# Editing a nanobody against a Chloroflexota acyl carrier protein

The surface covered by the nanobody centred on a helix of the target, an acyl carrier protein from Chloroflexota, where exposed hydrophobic side chains lay between acidic residues.

Target sequence: MSVSPSVEETVKKIVMRIVRKKEDEYSPNATFEDMKADSLDIVQILVAVEDTYDIEIPDEDLEDVTDMESFVTVIERIIAEKE

Starting nanobody: QVQLVESGGGLVQAGGSLRLSCAVSGRIPGYSETGWFRQAPGKEREFVATIGSAVRFTLYADSVKGRFTISRDTAKNMVFLQMNSLKIEDTALYYCAVIVYRRLPGGSVSASPAYWGQGTQVTVSS

Here is the predicted structure of the unmutated complex.
Amino acid sequence: MSVSPSVEETVKKIVMRIVRKKEDEYSPNATFEDMKADSLDIVQILVAVEDTYDIEIPDEDLEDVTDMESFVTVIERIIAEKE
Amino acid sequence: QVQLVESGGGLVQAGGSLRLSCAVSGRIPGYSETGWFRQAPGKEREFVATIGSAVRFTLYADSVKGRFTISRDTAKNMVFLQMNSLKIEDTALYYCAVIVYRRLPGGSVSASPAYWGQGTQVTVSS
Repeated sequence: MSVSPSVEETVKKIVMRIVRKKEDEYSPNATFEDMKADSLDIVQILVAVEDTYDIEIPDEDLEDVTDMESFVTVIERIIAEKE
Repeated sequence: QVQLVESGGGLVQAGGSLRLSCAVSGRIPGYSETGWFRQAPGKEREFVATIGSAVRFTLYADSVKGRFTISRDTAKNMVFLQMNSLKIEDTALYYCAVIVYRRLPGGSVSASPAYWGQGTQVTVSS
């Protein structure tokens, strides 16, 4: 069985790289504010995720995003809908 | 063509409240933020607050945190700044602005204010 990174693992790497924190500081319950992400960080994360999965993340799909877990869930859904 | 129209400025006593509105018309491609900047006489324009288009992320200048609240009505393409506990130091010309994010070669993103309103005057008296 091929071991591909999960969406969560991929998102974690992108987020923690852009906010300049160690991966062990990641929590599914963390908000972008908890991780001290500024607006530029958040947009860079969105762009990096879109480029990684070749998707577009509509603004309305992000309205319910409050933490990393909900962010990952939105991305998983969009990826699944593409297939 | 993007246009920003501010309203709600005026004269208010210290300790009072005022609500600014920004009507945004036209299409803004990609990710953006809409926010408020202010400029007092003799000072440089300074950041007040922004709200994101993609994630409802709000950011406030330290000098207004806890007193001002930015919000958005997406259906009406309106952004609001509720200003409470106003101080004489809040007297300024308040501008609505749209900050646009642009993808750069190599995958990074840059941000710059791309559109500005004409401003609305807020005057706080003792």

Residues are numbered sequentially along each chain, without an antibody numbering scheme. The target's L40, I42, V43, L46 and V47 formed the hydrophobic face, with D38 and S39 at one end and E50 and D51 at the other. Every structure and every change in binding described here came from computation, not measurement. Each round edited the binder and compared the variant with the baseline, the best design up to that point.

## 1. Y31F, A54V and Y101M

The binder's Y31, in CDR1, lay against the target's V43, L46, V47 and E50, and hydrogen-bonded to E50. A54, in CDR2, grazed target L46, D59 and L62, while Y101, in CDR3, covered target S39, L40 and V43. Predicted binding by the triple variant trailed that of the baseline, and it was set aside. It could not be placed reliably. Losing the tyrosines' hydroxyls or one of their rings may have mattered, but the edits could not be separated.

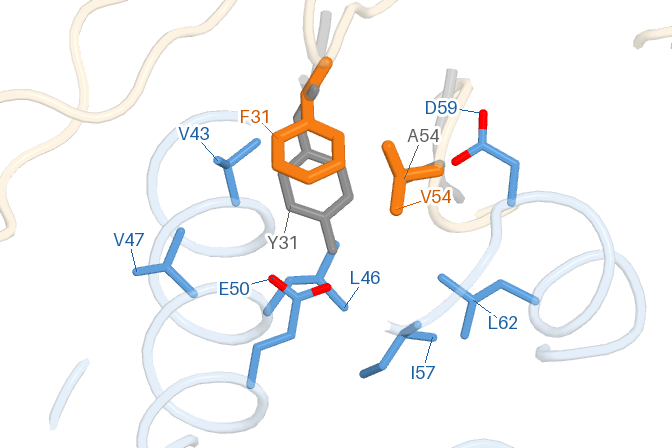
Y31F and A54V near target V43, L46, E50 and L62, with old side chains in gray, new ones in orange and target residues in blue. Only one of the repeated predictions is pictured each time, with dashes for its possible hydrogen bonds; some don't hold up in repeat predictions, and the text doesn't count them.

## 2. Y31M

This edit replaced only the tyrosine that spanned the target's hydrophobic face and E50. It was predicted to disfavor binding and was dropped. The variant's position was uncertain, but a flexible methionine plausibly could not replace a flat ring tipped with a hydrogen-bond donor.

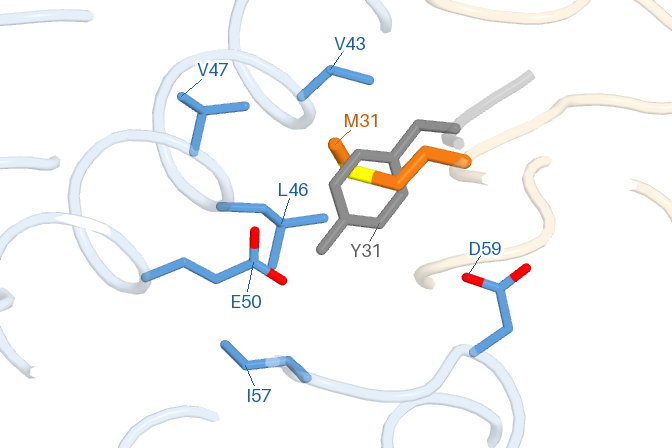
Y31M beside target V43, L46, V47 and E50.

## 3. Y31I, R56K and Y101D

Both tyrosines on the target helix were replaced, together with the binder's R56, a CDR2 residue that brushed target E63. This variant was expected to bind more weakly than the baseline, which stood. No dependable structure emerged. An aspartate against target L40 and V43 would be costly to bury, although its share of the loss was unknown.

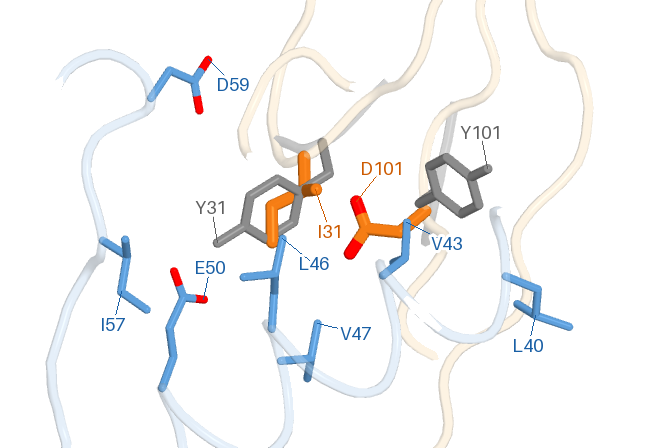
Y31I and Y101D with target L40, V43, L46 and E50.

## 4. S53N, F57W and Y101S

In CDR2, the binder's S53 skimmed target D59, and F57 rested on target E33, D38 and I42. Y101 covered the adjacent part of the helix. The prediction was reduced binding, so the edits were discarded. The arrangement remained unresolved, though serine would probably leave much of target L40 and V43 uncovered.

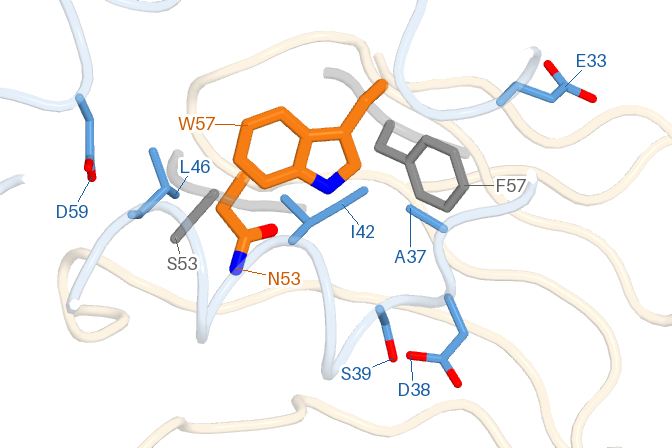
F57W and S53N near target E33, D38, I42 and D59.

## 5. Y31F, E33L and S108R

Besides Y31, the donor to target E50, this round changed the binder's E33 in CDR1, which hydrogen-bonded to target S39, and S108 in CDR3, which lightly met target Q44. Modelled binding fell short of the baseline's, and nothing was kept. Neither phenylalanine nor leucine could form the original side-chain hydrogen bonds, but without a trustworthy structure the cause stayed open.

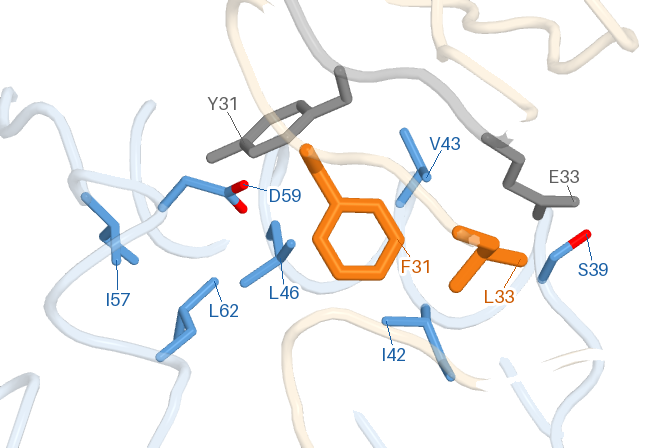
Y31F and E33L with target S39, I42, V43 and L46.

## 6. S53K, R56N and F57T

All three edits fell in CDR2, where S53 and R56 grazed target D59 and E63, and F57 lay on target E33, D38 and I42. Together they were predicted to disfavor binding and were rejected. The complex was poorly defined. Removing the ring from target I42 was one possible cause.

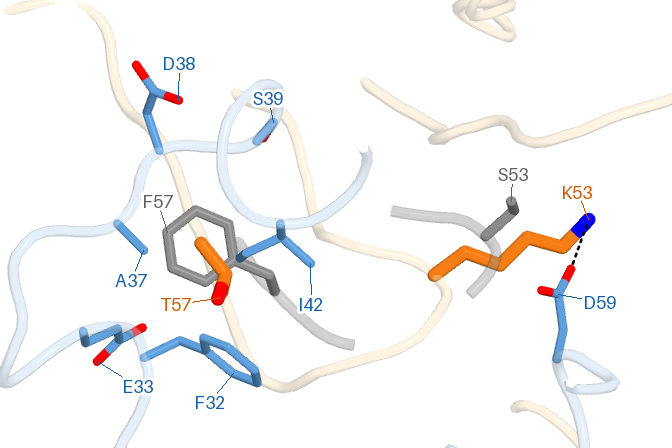
F57T and S53K near target D38, I42 and D59.

## 7. R56G

The binder's arginine, in only marginal contact with target E63, was removed on its own. Binding was expected to be on par with the baseline's, and the baseline was retained. Although the variant had no reliable placement, the result suggested that this side chain contributed little.

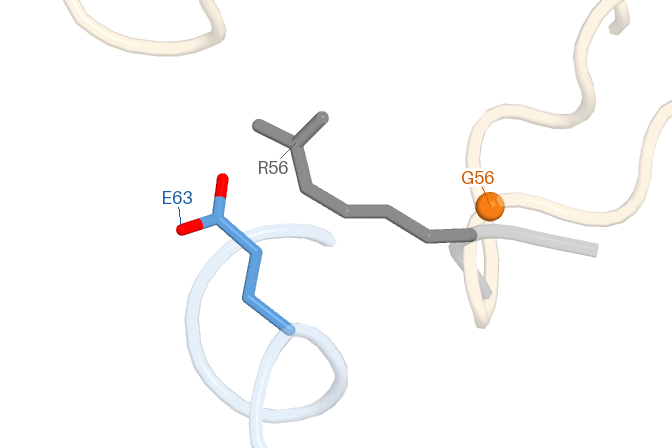
R56G beside target E63.

## 8. R56Q

The same arginine at the edge of target E63 became glutamine. The computed effect was weaker binding, and the edit was dropped. No firm structure was obtained, and lost charge alone could not explain the result, since glycine had been tolerated.

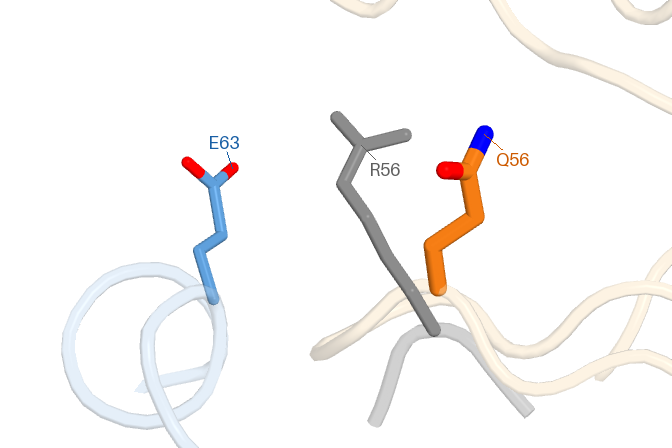
R56Q near target E63, with the variant laid onto the earlier design's pose.

## 9. Y31I

Isoleucine alone now replaced the tyrosine on target V43, L46, V47 and E50. Predicted binding trailed that of the baseline, which stayed in place. The geometry was again uncertain. Together with Y31M, this suggested that hydrophobicity was not enough here, and that the ring, the hydroxyl or both mattered.

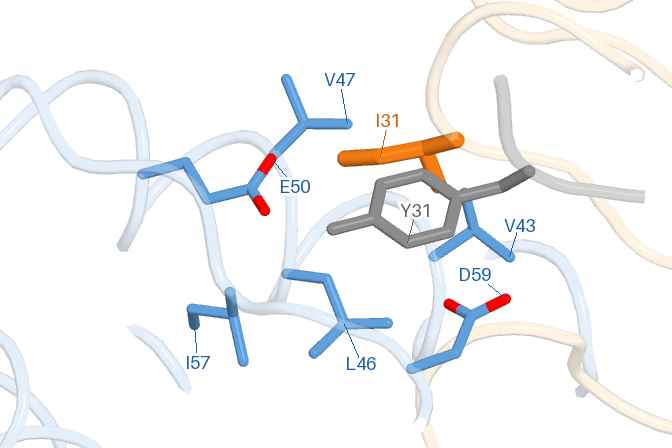
Y31I with target V43, L46, V47 and E50.

## 10. E33S

This edit shortened the binder glutamate that hydrogen-bonded to target S39. Its predicted influence on binding was neutral, and it was not adopted. The serine only just reached S39, while the binder's R72 gained a salt bridge with target E63. Either the original bond was worth little or the new one offset its loss.

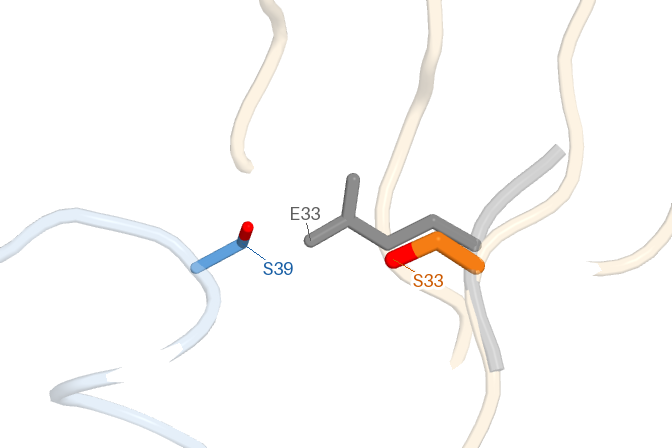
E33S beside target S39.

## 11. V55F

The binder's V55, in CDR2, sat against target I42 and L62. The phenylalanine variant was expected to bind far more strongly and became the baseline. Its ring kept those partners and reached target F32, L46, V65 and F71, while its backbone hydrogen-bonded to that of L62. It apparently filled a hydrophobic pocket that valine had only begun to enter.

Nearby, binder A54 settled on target L62, and R56 formed a salt bridge with target D64. Binder Y31 gained target I42 but lost V47 and E50, so its hydrogen bond was not indispensable in this design.

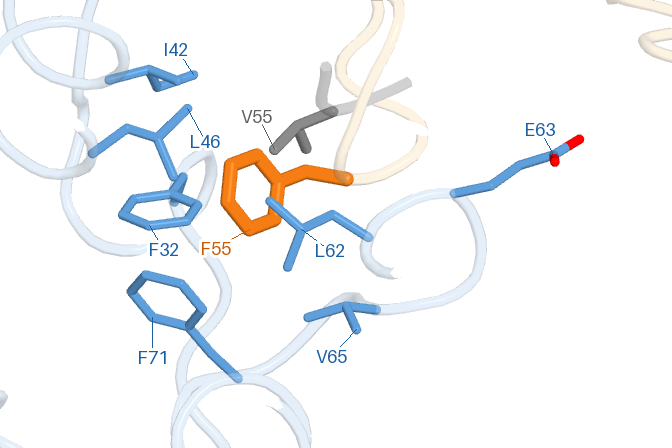
V55F among target F32, I42, L46, L62, V65 and F71.

## 12. G52L, L59R and S108Y

In the new baseline, the binder's G52 in CDR2 and S108 in CDR3 made no consistent contact, and L59 in CDR2 only brushed target S39. The prediction was enhanced binding, and all three edits were carried forward. L52 lay on target I42 and V43, whereas R59 still merely grazed S39 and Y108 found no stable partner.

Binder Y31 left target I42, regained E50 and hydrogen-bonded to the backbone of target I57. Binder A54's packing and F55's backbone bond with target L62 were lost. Leucine's added hydrophobic cover was a plausible source of the gain, but no variant isolated it.

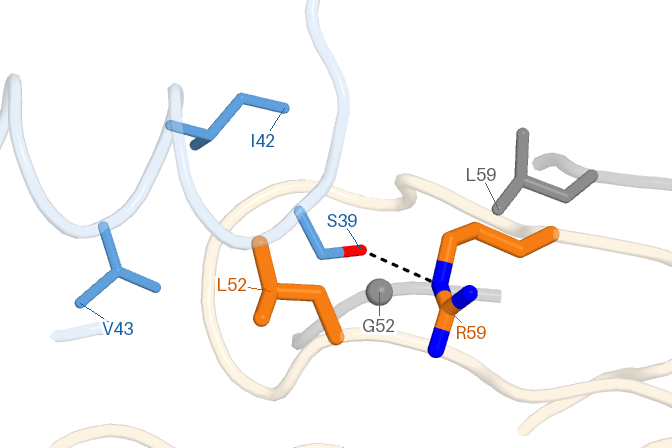
G52L and L59R with target S39, I42 and V43.

## 13. R56G

Glycine was tried again, now that the binder's R56 formed a salt bridge with target E63. Predicted binding surpassed that of the baseline, and the edit was kept. G56 made no lasting contact, and binder R72 and T74 also lost their links to E63, so the contacts did not explain the gain. Glycine may have eased the backbone next to F55, which could account for its neutral result before that ring was present.

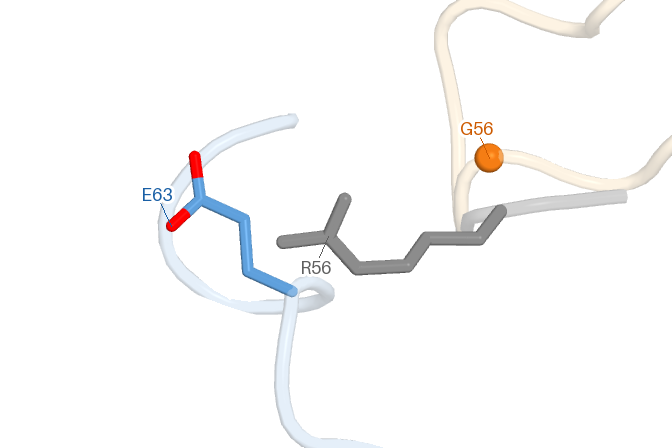
R56G near target E63.

## 14. E33D, F55L and F57W

The binder's E33 bonded to target S39, F55 filled the pocket, and F57 rested on target D38 and I42. These edits were predicted to disfavor binding strongly and were discarded. D33 kept the hydrogen bond, W57 traded target D38 for F32 and E33, and binder R59 met target D38. L55 retained target F32, L62 and V65 but lost I42, L46 and F71. An underfilled pocket would agree with the valine result, although tryptophan could also have contributed.

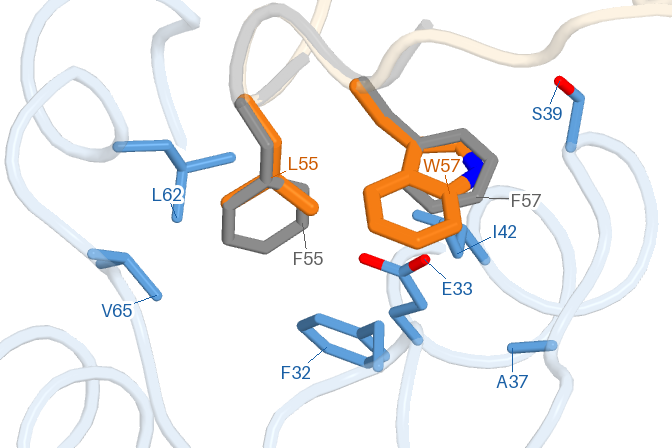
F55L and F57W with target F32, E33, I42, L62 and V65.

## 15. S110E

The binder's S110, in CDR3, had no regular partner on the target. Binding by the variant was expected to match the baseline's, which was retained. The glutamate also stayed clear, probably too distant for the target's acidic residues to repel it appreciably.

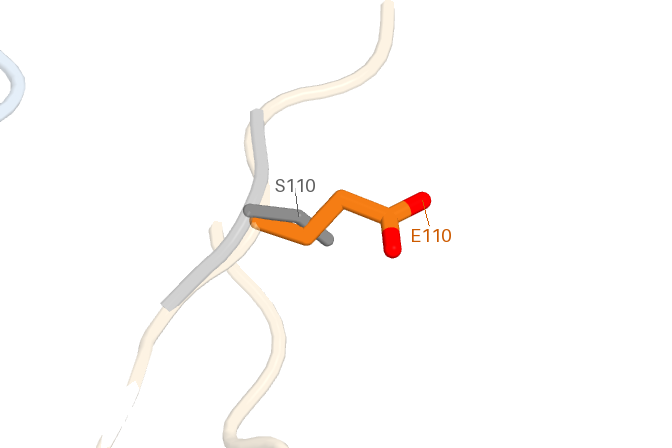
S110E, with no target residue close enough to be drawn.

## 16. Y101F

This edit removed only the hydroxyl from the binder ring on target S39, L40 and V43. No appreciable change in binding was predicted, and tyrosine was kept. Phenylalanine made the same contacts, suggesting that the ring did the work. This fitted the earlier losses with methionine, aspartate and serine, though each had accompanied other edits.

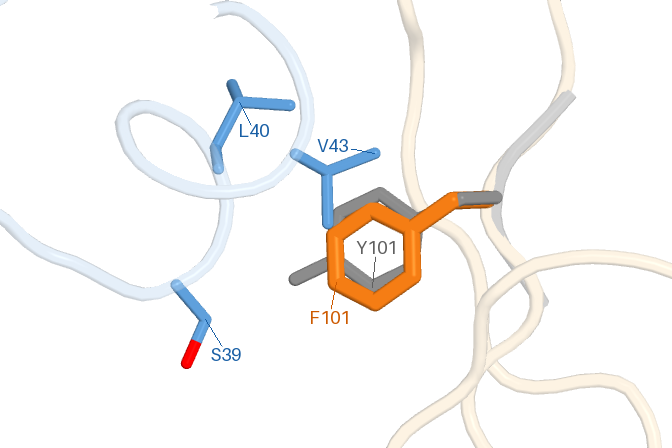
Y101F against target S39, L40 and V43.

## 17. P29S, G107S and A111G

The binder's P29 in CDR1 and A111 in CDR3 had no steady partners, while G107 in CDR3 skimmed target V47 and D51. Modelled binding resembled that of the baseline, which stood. S107 hydrogen-bonded to target D51, the other two positions stayed free, and binder Y101 lost target S39. An exposed hydrogen bond competes with water and may have added little.

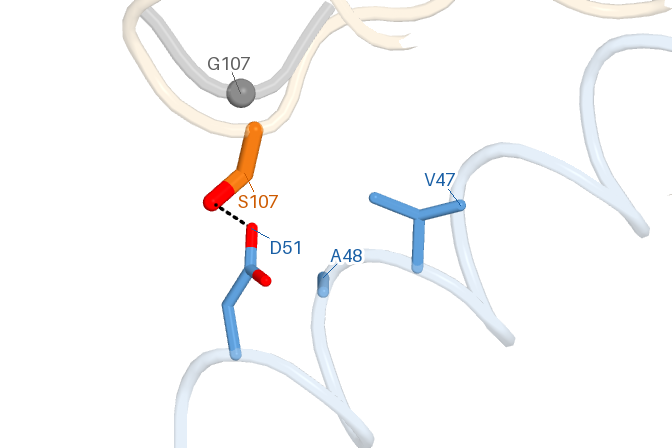
G107S near target V47, A48 and D51.

## 18. F57Y, R103Y and V109G

The binder's F57 lay on target D38 and I42. In CDR3, R103 crossed target V47 to form salt bridges with E50 and D51, and V109 covered target V43, Q44 and V47. The edits were predicted to disfavor binding heavily, and none was kept.

Y57 held target I42 and bonded to the backbone of A37, Y103 made just a hydrogen bond to target D51, and G109 scarcely reached target L40. Binder Y108 moved onto target V43, Q44 and V47, while Y101 lost target S39. The new contacts apparently could not replace the lost charge pairing and packing.

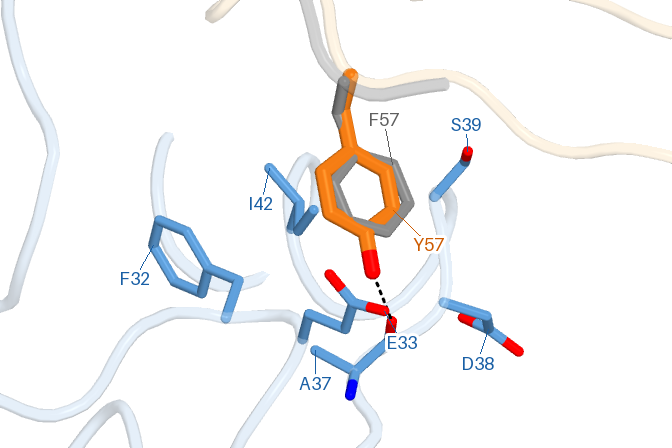
F57Y near target A37, D38 and I42.

## 19. S53P, F57L and R103K

The binder's S53 grazed target D59, F57 covered target D38 and I42, and R103 paired with target E50 and D51. This variant was expected to bind more weakly, so the baseline remained. P53 rested on target D59, but L57 lost D38, and K103 kept V47 and D51 without E50. Binder A54 and F55 regained their links to target L62, and R72 its bridge to target E63. Lysine's narrower charged tip or the missing ring at position 57 may have outweighed those gains.

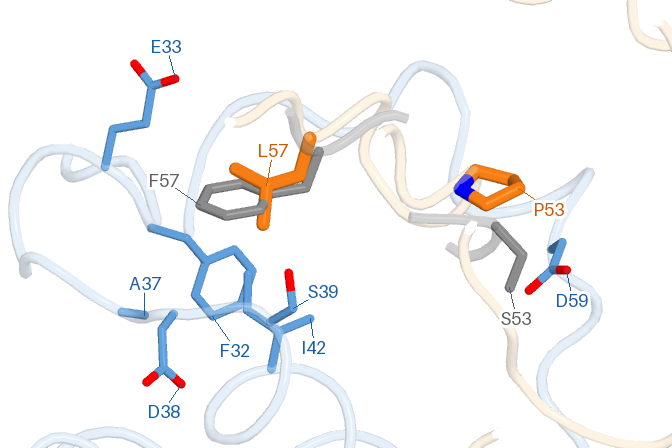
F57L and S53P with target D38, I42 and D59.

## What the predictions favored

The best design, from round 13, carried G52L, V55F, R56G, L59R and S108Y. It had a confidently modelled interface and was predicted to bind far better than the starting nanobody.

Final nanobody: QVQLVESGGGLVQAGGSLRLSCAVSGRIPGYSETGWFRQAPGKEREFVATILSAFGFTRYADSVKGRFTISRDTAKNMVFLQMNSLKIEDTALYYCAVIVYRRLPGGYVSASPAYWGQGTQVTVSS

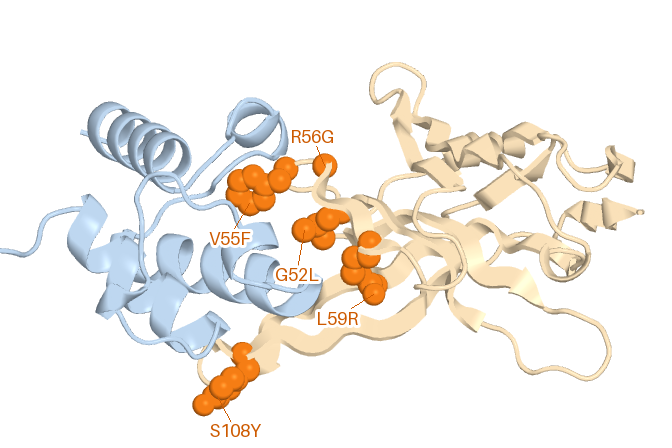
The final complex, with the target in pale blue, the binder in pale orange and side chains that differ from the start as orange spheres.

Above all, the predictions favored phenylalanine at binder position 55, filling the pocket of target F32, I42, L46, L62, V65 and F71, with glycine next to it at 56. Along the target helix, they favored tyrosine at binder position 31, combining packing with hydrogen bonds, and either tyrosine or phenylalanine at 101. Evidence from combined edits also supported binder L52 and F57 on target I42, V109 on target V43 and V47, and R103 bridging target E50 and D51.

The changes to avoid were aliphatic replacements at binder position 31, smaller side chains at 55 and, less certainly, loss of the ring at 101 or the arginine at 103. Extra polar contacts at the rim brought no dependable predicted benefit. The modelled target favored a well-filled pocket and a covered hydrophobic helix, with positive charge at its acidic end.